# Designing a minibinder for a CheW-like domain

The target is a CheW-like domain-containing protein from Rhodospirillales.

Target sequence: MASSPDDISGVVVFRLAGQGFGLPVESLREVVPVAWLDHPPHLSAMVEGVLNLGGQAVMVLRLARLLGLEGGRYGLDASILVMRPGEGEGLLGLLVEHVDGVRDKGDFTSMGLAPGQSFNNCLAEVLERDGQAVNLLAWDRVLLEQERSRLAEFQIRAQARLDDAAVMGP

Starting binder: MVTFKDVLDRMSPSDLENYRRYIENIDPDAVDALEDFLDNAEGMSVEEMVERLEDIAQEFPDPPSFYFVLFFGRDILEAIREERR

All structures and binding outcomes here are computed predictions, with no measured affinity behind them.

## Round 1: Y22F and V50T

Binder Y22, in helix 2, lies against target D38 and hydrogen-bonds to it and to the H39 backbone. Binder V50, in helix 4, has no steady target contact. With both changes, predicted affinity rises, and this becomes the best design so far.

F22 rests against target D38 and H39, while T50 grazes L76. The ring seems to serve here without its hydroxyl, though either change could account for the gain.

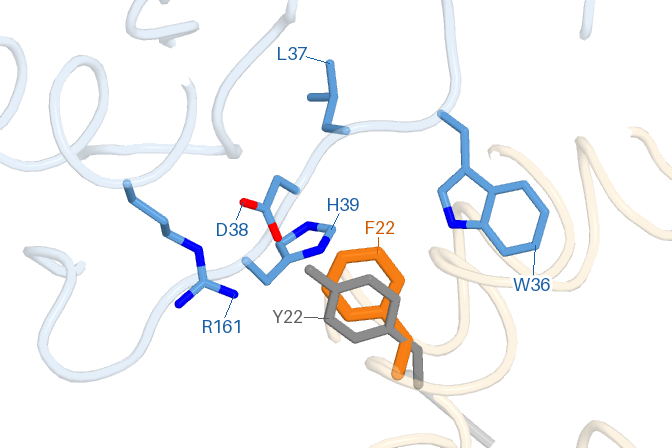
Y22F near target W36, D38 and H39, with the old side chain gray, the new one orange and target residues blue. Only one of the repeated predictions is pictured each time, with dashes for its possible hydrogen bonds; only those that persist from model to model count as bonds in the text.

## Round 2: R21Q and Y67L

Binder R21, in helix 2, forms a salt bridge with target D38 but sits near the like-charged R161. Y67, in helix 5, touches target W36, L37, H39 and E48, and hydrogen-bonds to E48. The variant is far less likely to bind, by the model.

No reliable bound arrangement emerges. Glutamine lacks the charge for a salt bridge, and leucine lacks tyrosine's reach and hydroxyl, so both may contribute.

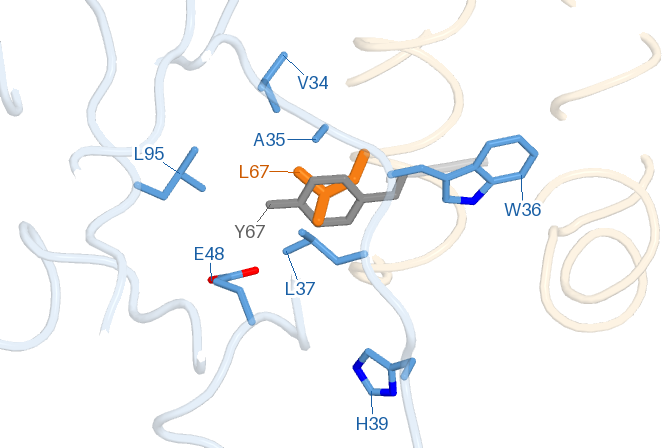
Y67L among target W36, L37, H39 and E48.

## Round 3: P64D

Binder P64, near the start of helix 5, leans on target H39. Replacing it with aspartate makes predicted affinity fall sharply.

D64 hydrogen-bonds to H39, but binder M11 loses target W36 and F22 loses D38. Proline's rigidity may position this end of the helix, which a new polar bond apparently cannot make up for.

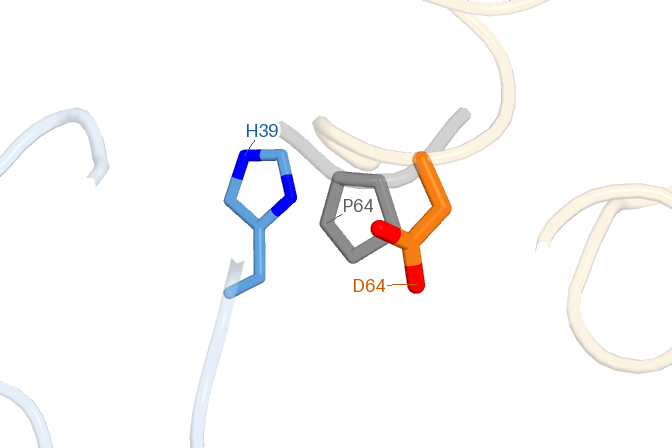
P64D beside target H39.

## Round 4: L70P

Binder L70, in helix 5, sits against the target loop at G75 and L76. By the model, the proline variant is much less likely to bind.

The complex cannot be placed with confidence. Proline shortens the hydrophobic side chain and removes a backbone hydrogen-bond donor, probably distorting the helix where it meets the target.

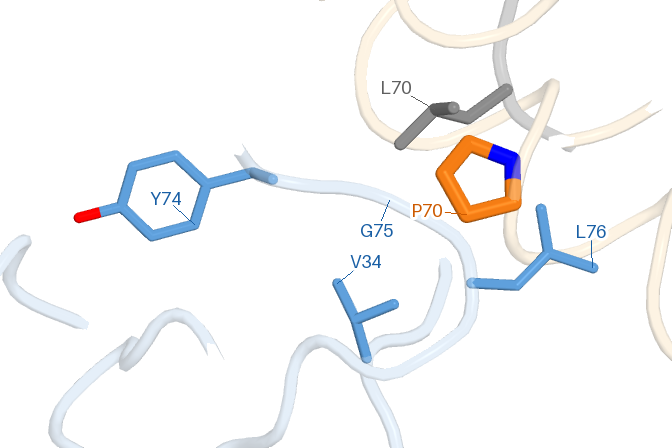
L70P near target V34, Y74, G75 and L76.

## Round 5: Y67R

This change affects only binder Y67, which spans target W36, L37 and H39 and hydrogen-bonds to E48. Predicted affinity falls steeply.

Again there is no dependable pose. Arginine could in principle pair with target E48, but it is a flexible, charged substitute in a partly hydrophobic site. Together with round 2, this suggests the site favors an aromatic ring with a polar tip.

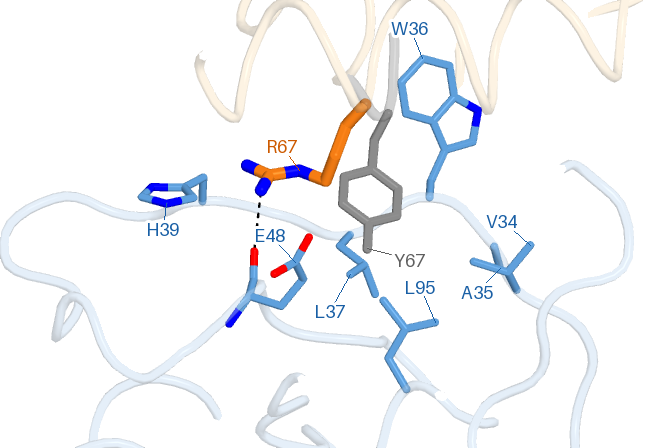
Y67R among target W36, L37, E48 and L95.

## Round 6: Q58H

Binder Q58, in helix 4, lies along target R73 and hydrogen-bonds to the Y74 backbone. Histidine here leaves the design far less likely to bind, by the model.

H58 keeps both interactions and also touches the rest of target Y74, while binder M11 loses W36. These contacts do not explain so large a drop.

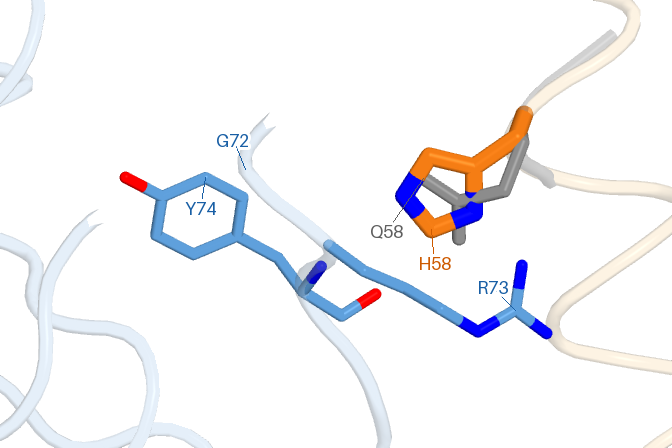
Q58H beside target R73 and Y74.

## Round 7: E54Y

Binder E54, in helix 4, forms a salt bridge with target R73, touches G75 and hydrogen-bonds to the L76 backbone, with the like-charged D77 nearby. With tyrosine, predicted affinity falls a long way.

Y54 lies against target G75 and L76 and retains the backbone bond. Binder E51 takes up a salt bridge with R73, and Y67 loses H39. A bulky ring may suit this loop less well than glutamate, even though it relieves the repulsion from D77.

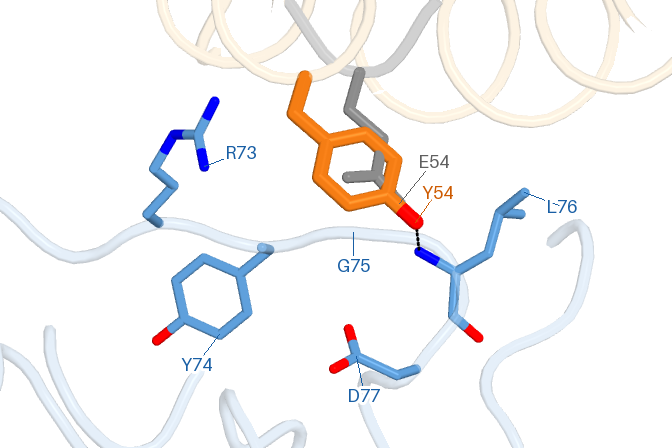
E54Y along target R73, G75, L76 and D77.

## Round 8: F66W and F71M

Both positions are in binder helix 5. F66 touches target Y74, and F71 covers V34, A35, W36 and L76. The pair is less likely to bind, by the model.

W66 additionally reaches target V34 and L95, while M71 keeps V34 through W36 but loses L76. The salt bridge from binder E54 to R73 disappears, as do the contacts of F22 with D38 and Y67 with H39. The larger ring may displace its neighbors, or methionine may fill its site less well.

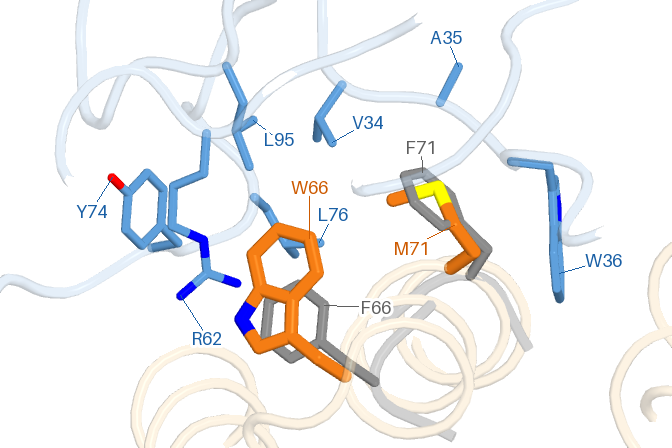
F66W and F71M near target V34, W36, Y74, L76 and L95.

## Round 9: F71V and R74E

Binder F71 bridges target V34 through W36 and L76, and binder R74, further along helix 5, also touches L76. Predicted affinity falls.

V71 reaches only A35 and W36, and E74 scarcely meets L76. Binder Y67 gains V34 and L95 but loses H39, L77 gains L76, and M11 loses W36. Both replacements of F71 give up target L76, suggesting that its ring helps span the two loops, although neither is tested alone.

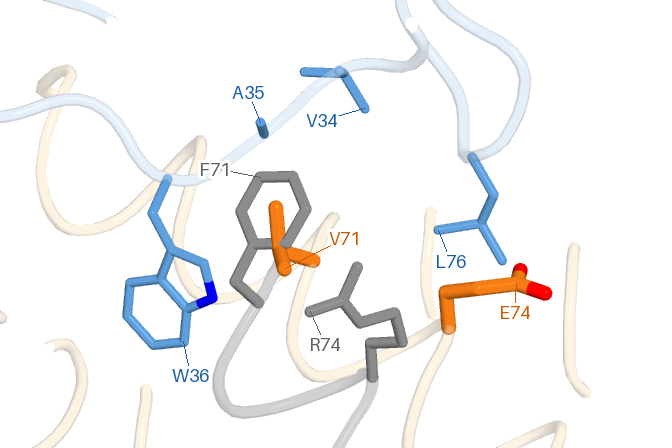
F71V and R74E near target V34, A35, W36 and L76.

## Round 10: N25H and L77K

Neither binder N25, in helix 2, nor L77, in helix 5, touches the target consistently. By the model, the variant is more likely to bind. Both changes carry forward into the new best design so far.

Neither new side chain makes a steady contact, and binder E54 loses its bond to the target L76 backbone. The contacts leave the gain unexplained, although lysine may be better suited than leucine to an exposed position on this acidic binder.

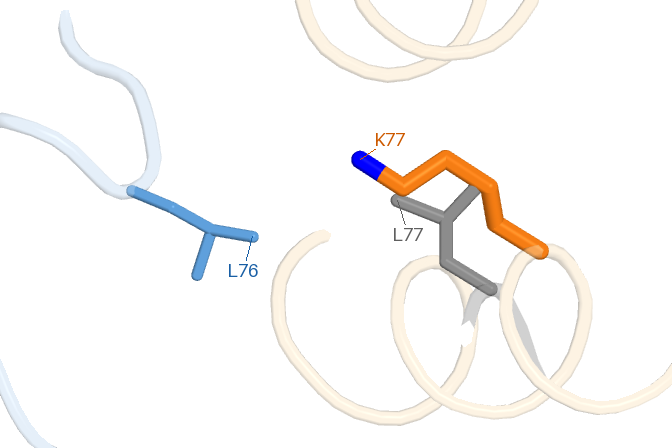
L77K near target L76.

## Round 11: F68W and L70V

In binder helix 5, F68 rests on target W36 and L70 now touches G75. Predicted affinity falls heavily.

The model finds no convincing placement. Tryptophan may crowd target W36, while valine is shorter than leucine and less comfortable in a helix. Either could upset the fit.

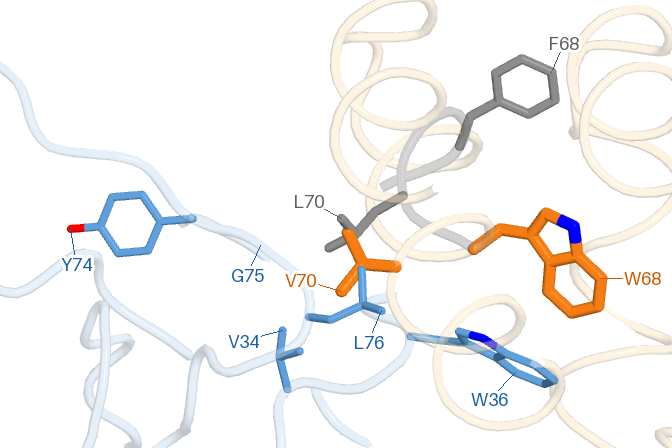
F68W and L70V near target W36, G75 and L76.

## Round 12: D55P and F72W

Binder D55, in helix 4, forms a salt bridge with target R73. F72, in helix 5, only brushes W36. This design is much less likely to bind, by the model.

Its bound position is uncertain. Proline removes the charge and probably disrupts helix 4, though the added bulk of binder W72 could also interfere.

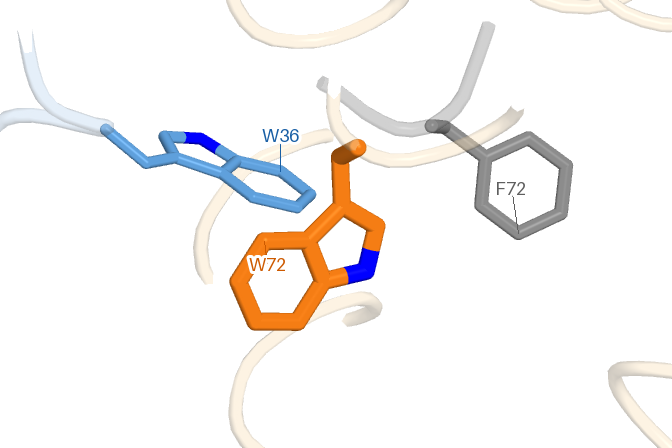
F72W near target W36, with the variant overlaid on the earlier design's pose.

## Round 13: R21L and E51A

Binder R21 pairs with target D38 near R161, and E51, in helix 4, has a backbone hydrogen bond with target R73. Together, the changes bring a large fall in predicted affinity.

The binder shifts, with L21 meeting target A165 and A51 making no steady contact. Binder T50 and E54 gain contact with L76, but D15 and N18 lose W36, and F22 loses H39. Losing arginine may loosen helix 2, though the effect of E51A cannot be separated.

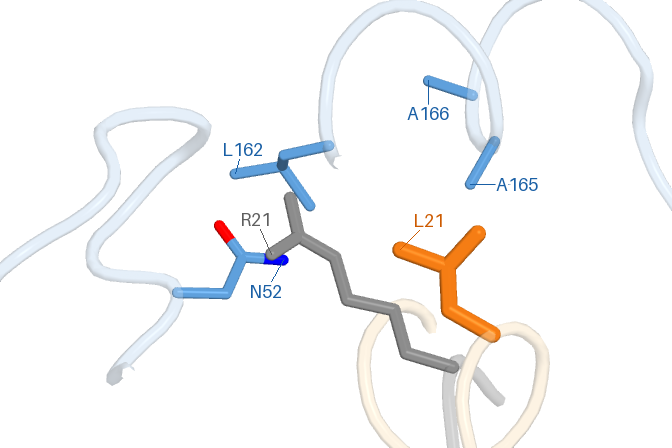
R21L near target L162, A165 and A166, with the old binder overlaid on the new pose.

## Round 14: R21Q

Here binder R21, with its salt bridge to target D38 and its proximity to R161, changes alone. The design is less likely to bind, by the model.

Q21 just reaches target A165. Binder Y19 gains W36, L53 gains L76 and E54 regains its backbone bond, but D15 loses W36, F22 loses H39 and Q58 loses its bond to Y74. Arginine appears to be worth keeping despite the nearby positive charge. The milder loss suggests that Y67L added to the drop in round 2, although the backgrounds differ.

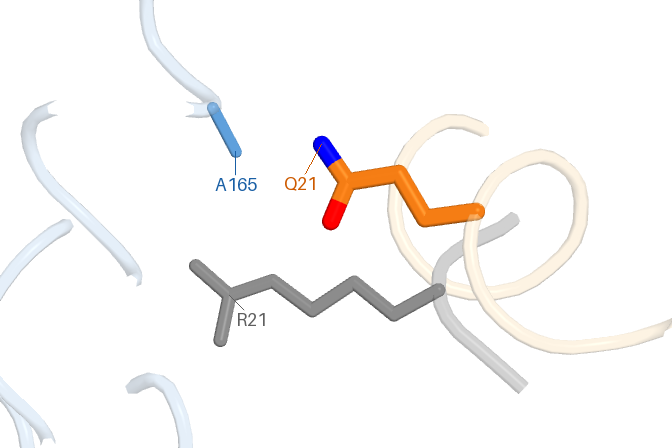
R21Q near target A165, with the old binder overlaid on the new pose.

## Round 15: D75H

Binder D75, in helix 5, has no steady contact with the target. With histidine, predicted affinity rises sharply, making this the best design so far.

H75 makes no steady contact either, but the binder settles differently. Its R21 and H25 now lie against target W36, and F22 leaves D38 and H39 for A35 and W36, while D15 loses W36. The benefit seems indirect: removing a negative charge may favor an arrangement in which helix 2 gathers around the tryptophan.

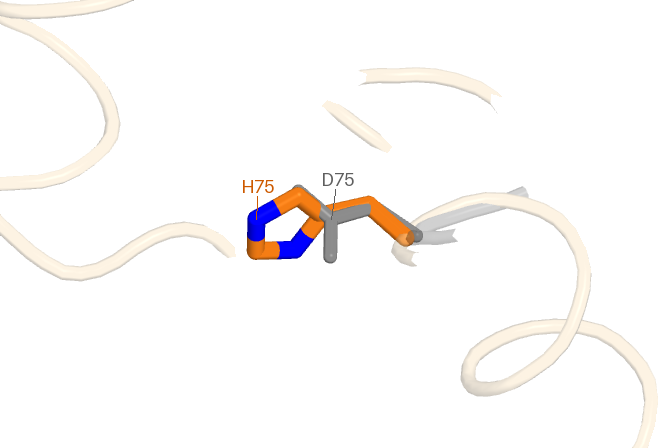
D75H, with the old binder overlaid on the new pose and no target residue close enough to draw.

## Round 16: T50V and V69G

Binder T50, in helix 4, now sits against target L76, which V69, in helix 5, touches only lightly. By the model, the variant is far less likely to bind.

V50 keeps L76, but G69 has no steady contact. Binder L70 loses L76, while Y67 gains L37. Glycine may weaken helix 5 and unseat its neighbor, though the return to valine at position 50 could contribute.

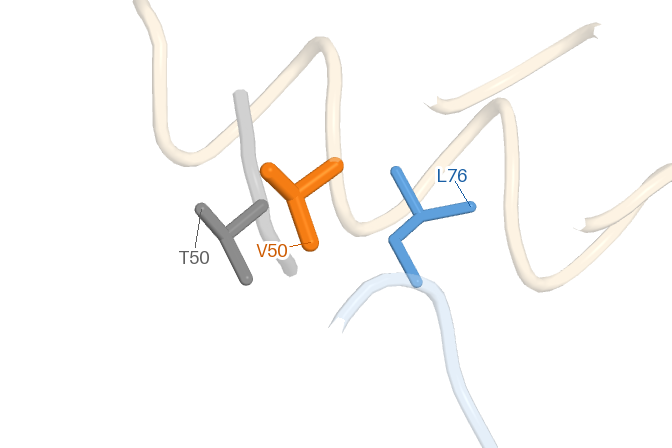
T50V beside target L76.

## Round 17: F22G and L70A

Binder F22, in helix 2, covers target A35 and W36, while L70, in helix 5, covers G75 and L76. Predicted affinity falls substantially.

G22 hardly reaches W36, and A70 only skims V34 and L76. Binder N18 loses W36 and T50 loses L76, despite new contacts from Q58 to Y74, P63 to H39 and Y67 to L37. Shrinking both side chains probably leaves both hydrophobic patches poorly covered.

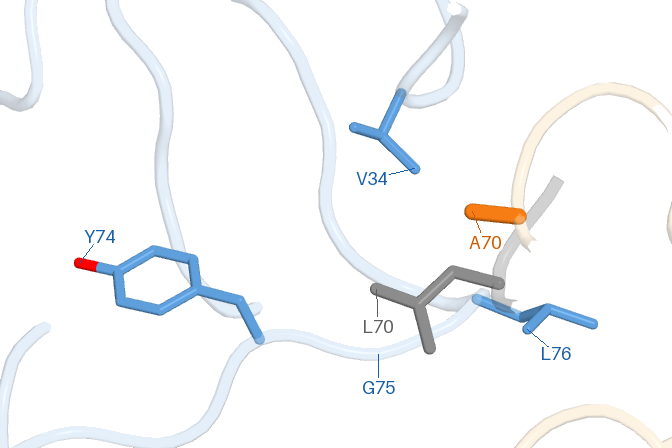
L70A near target V34, G75 and L76.

## What the predictions favor

The best design overall comes from round 15 and carries Y22F, N25H, V50T, D75H and L77K. It has a confidently modelled interface and is far more likely to bind than the start, by the model.

Final binder: MVTFKDVLDRMSPSDLENYRRFIEHIDPDAVDALEDFLDNAEGMSVEEMTERLEDIAQEFPDPPSFYFVLFFGRHIKEAIREERR

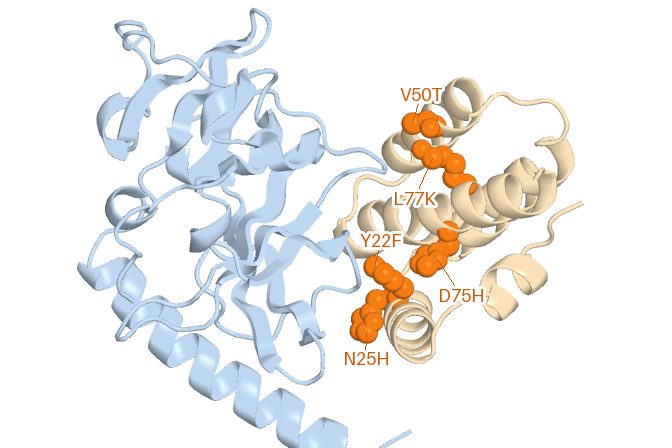
The final complex, with the target pale blue, the binder pale orange and side chains that differ from the start as orange spheres.

The predictions favor covering two target loops. Around target W36, binder helix 2 supplies an aromatic F22, the long side chain of R21, H25, and N18, which hydrogen-bonds to the backbone. Around target L76, binder T50, L53, L70 and K77 provide nonpolar surface, while E54 bonds to the backbone. Glutamate is preferred to tyrosine at 54, and every variant replacing L70 fares much worse.

Binder helix 5 also needs tyrosine at 67, whose ring meets target V34 and L95 and whose polar tip suits E48 and R62. Binder F66 touches target Y74, and R74 reaches P33 and the V34 backbone. The earlier poses also argue for keeping binder Q58, P64 and F71, and histidine is favored over aspartate at 75 despite making no steady contact.

The predictions disfavor new prolines or glycines within these helices, smaller side chains over the hydrophobic patches, and loss of R21. Variants with new tryptophans also fare worse, though each includes another change. Added contacts alone are a poor guide, since several changes gain them while predicted affinity falls.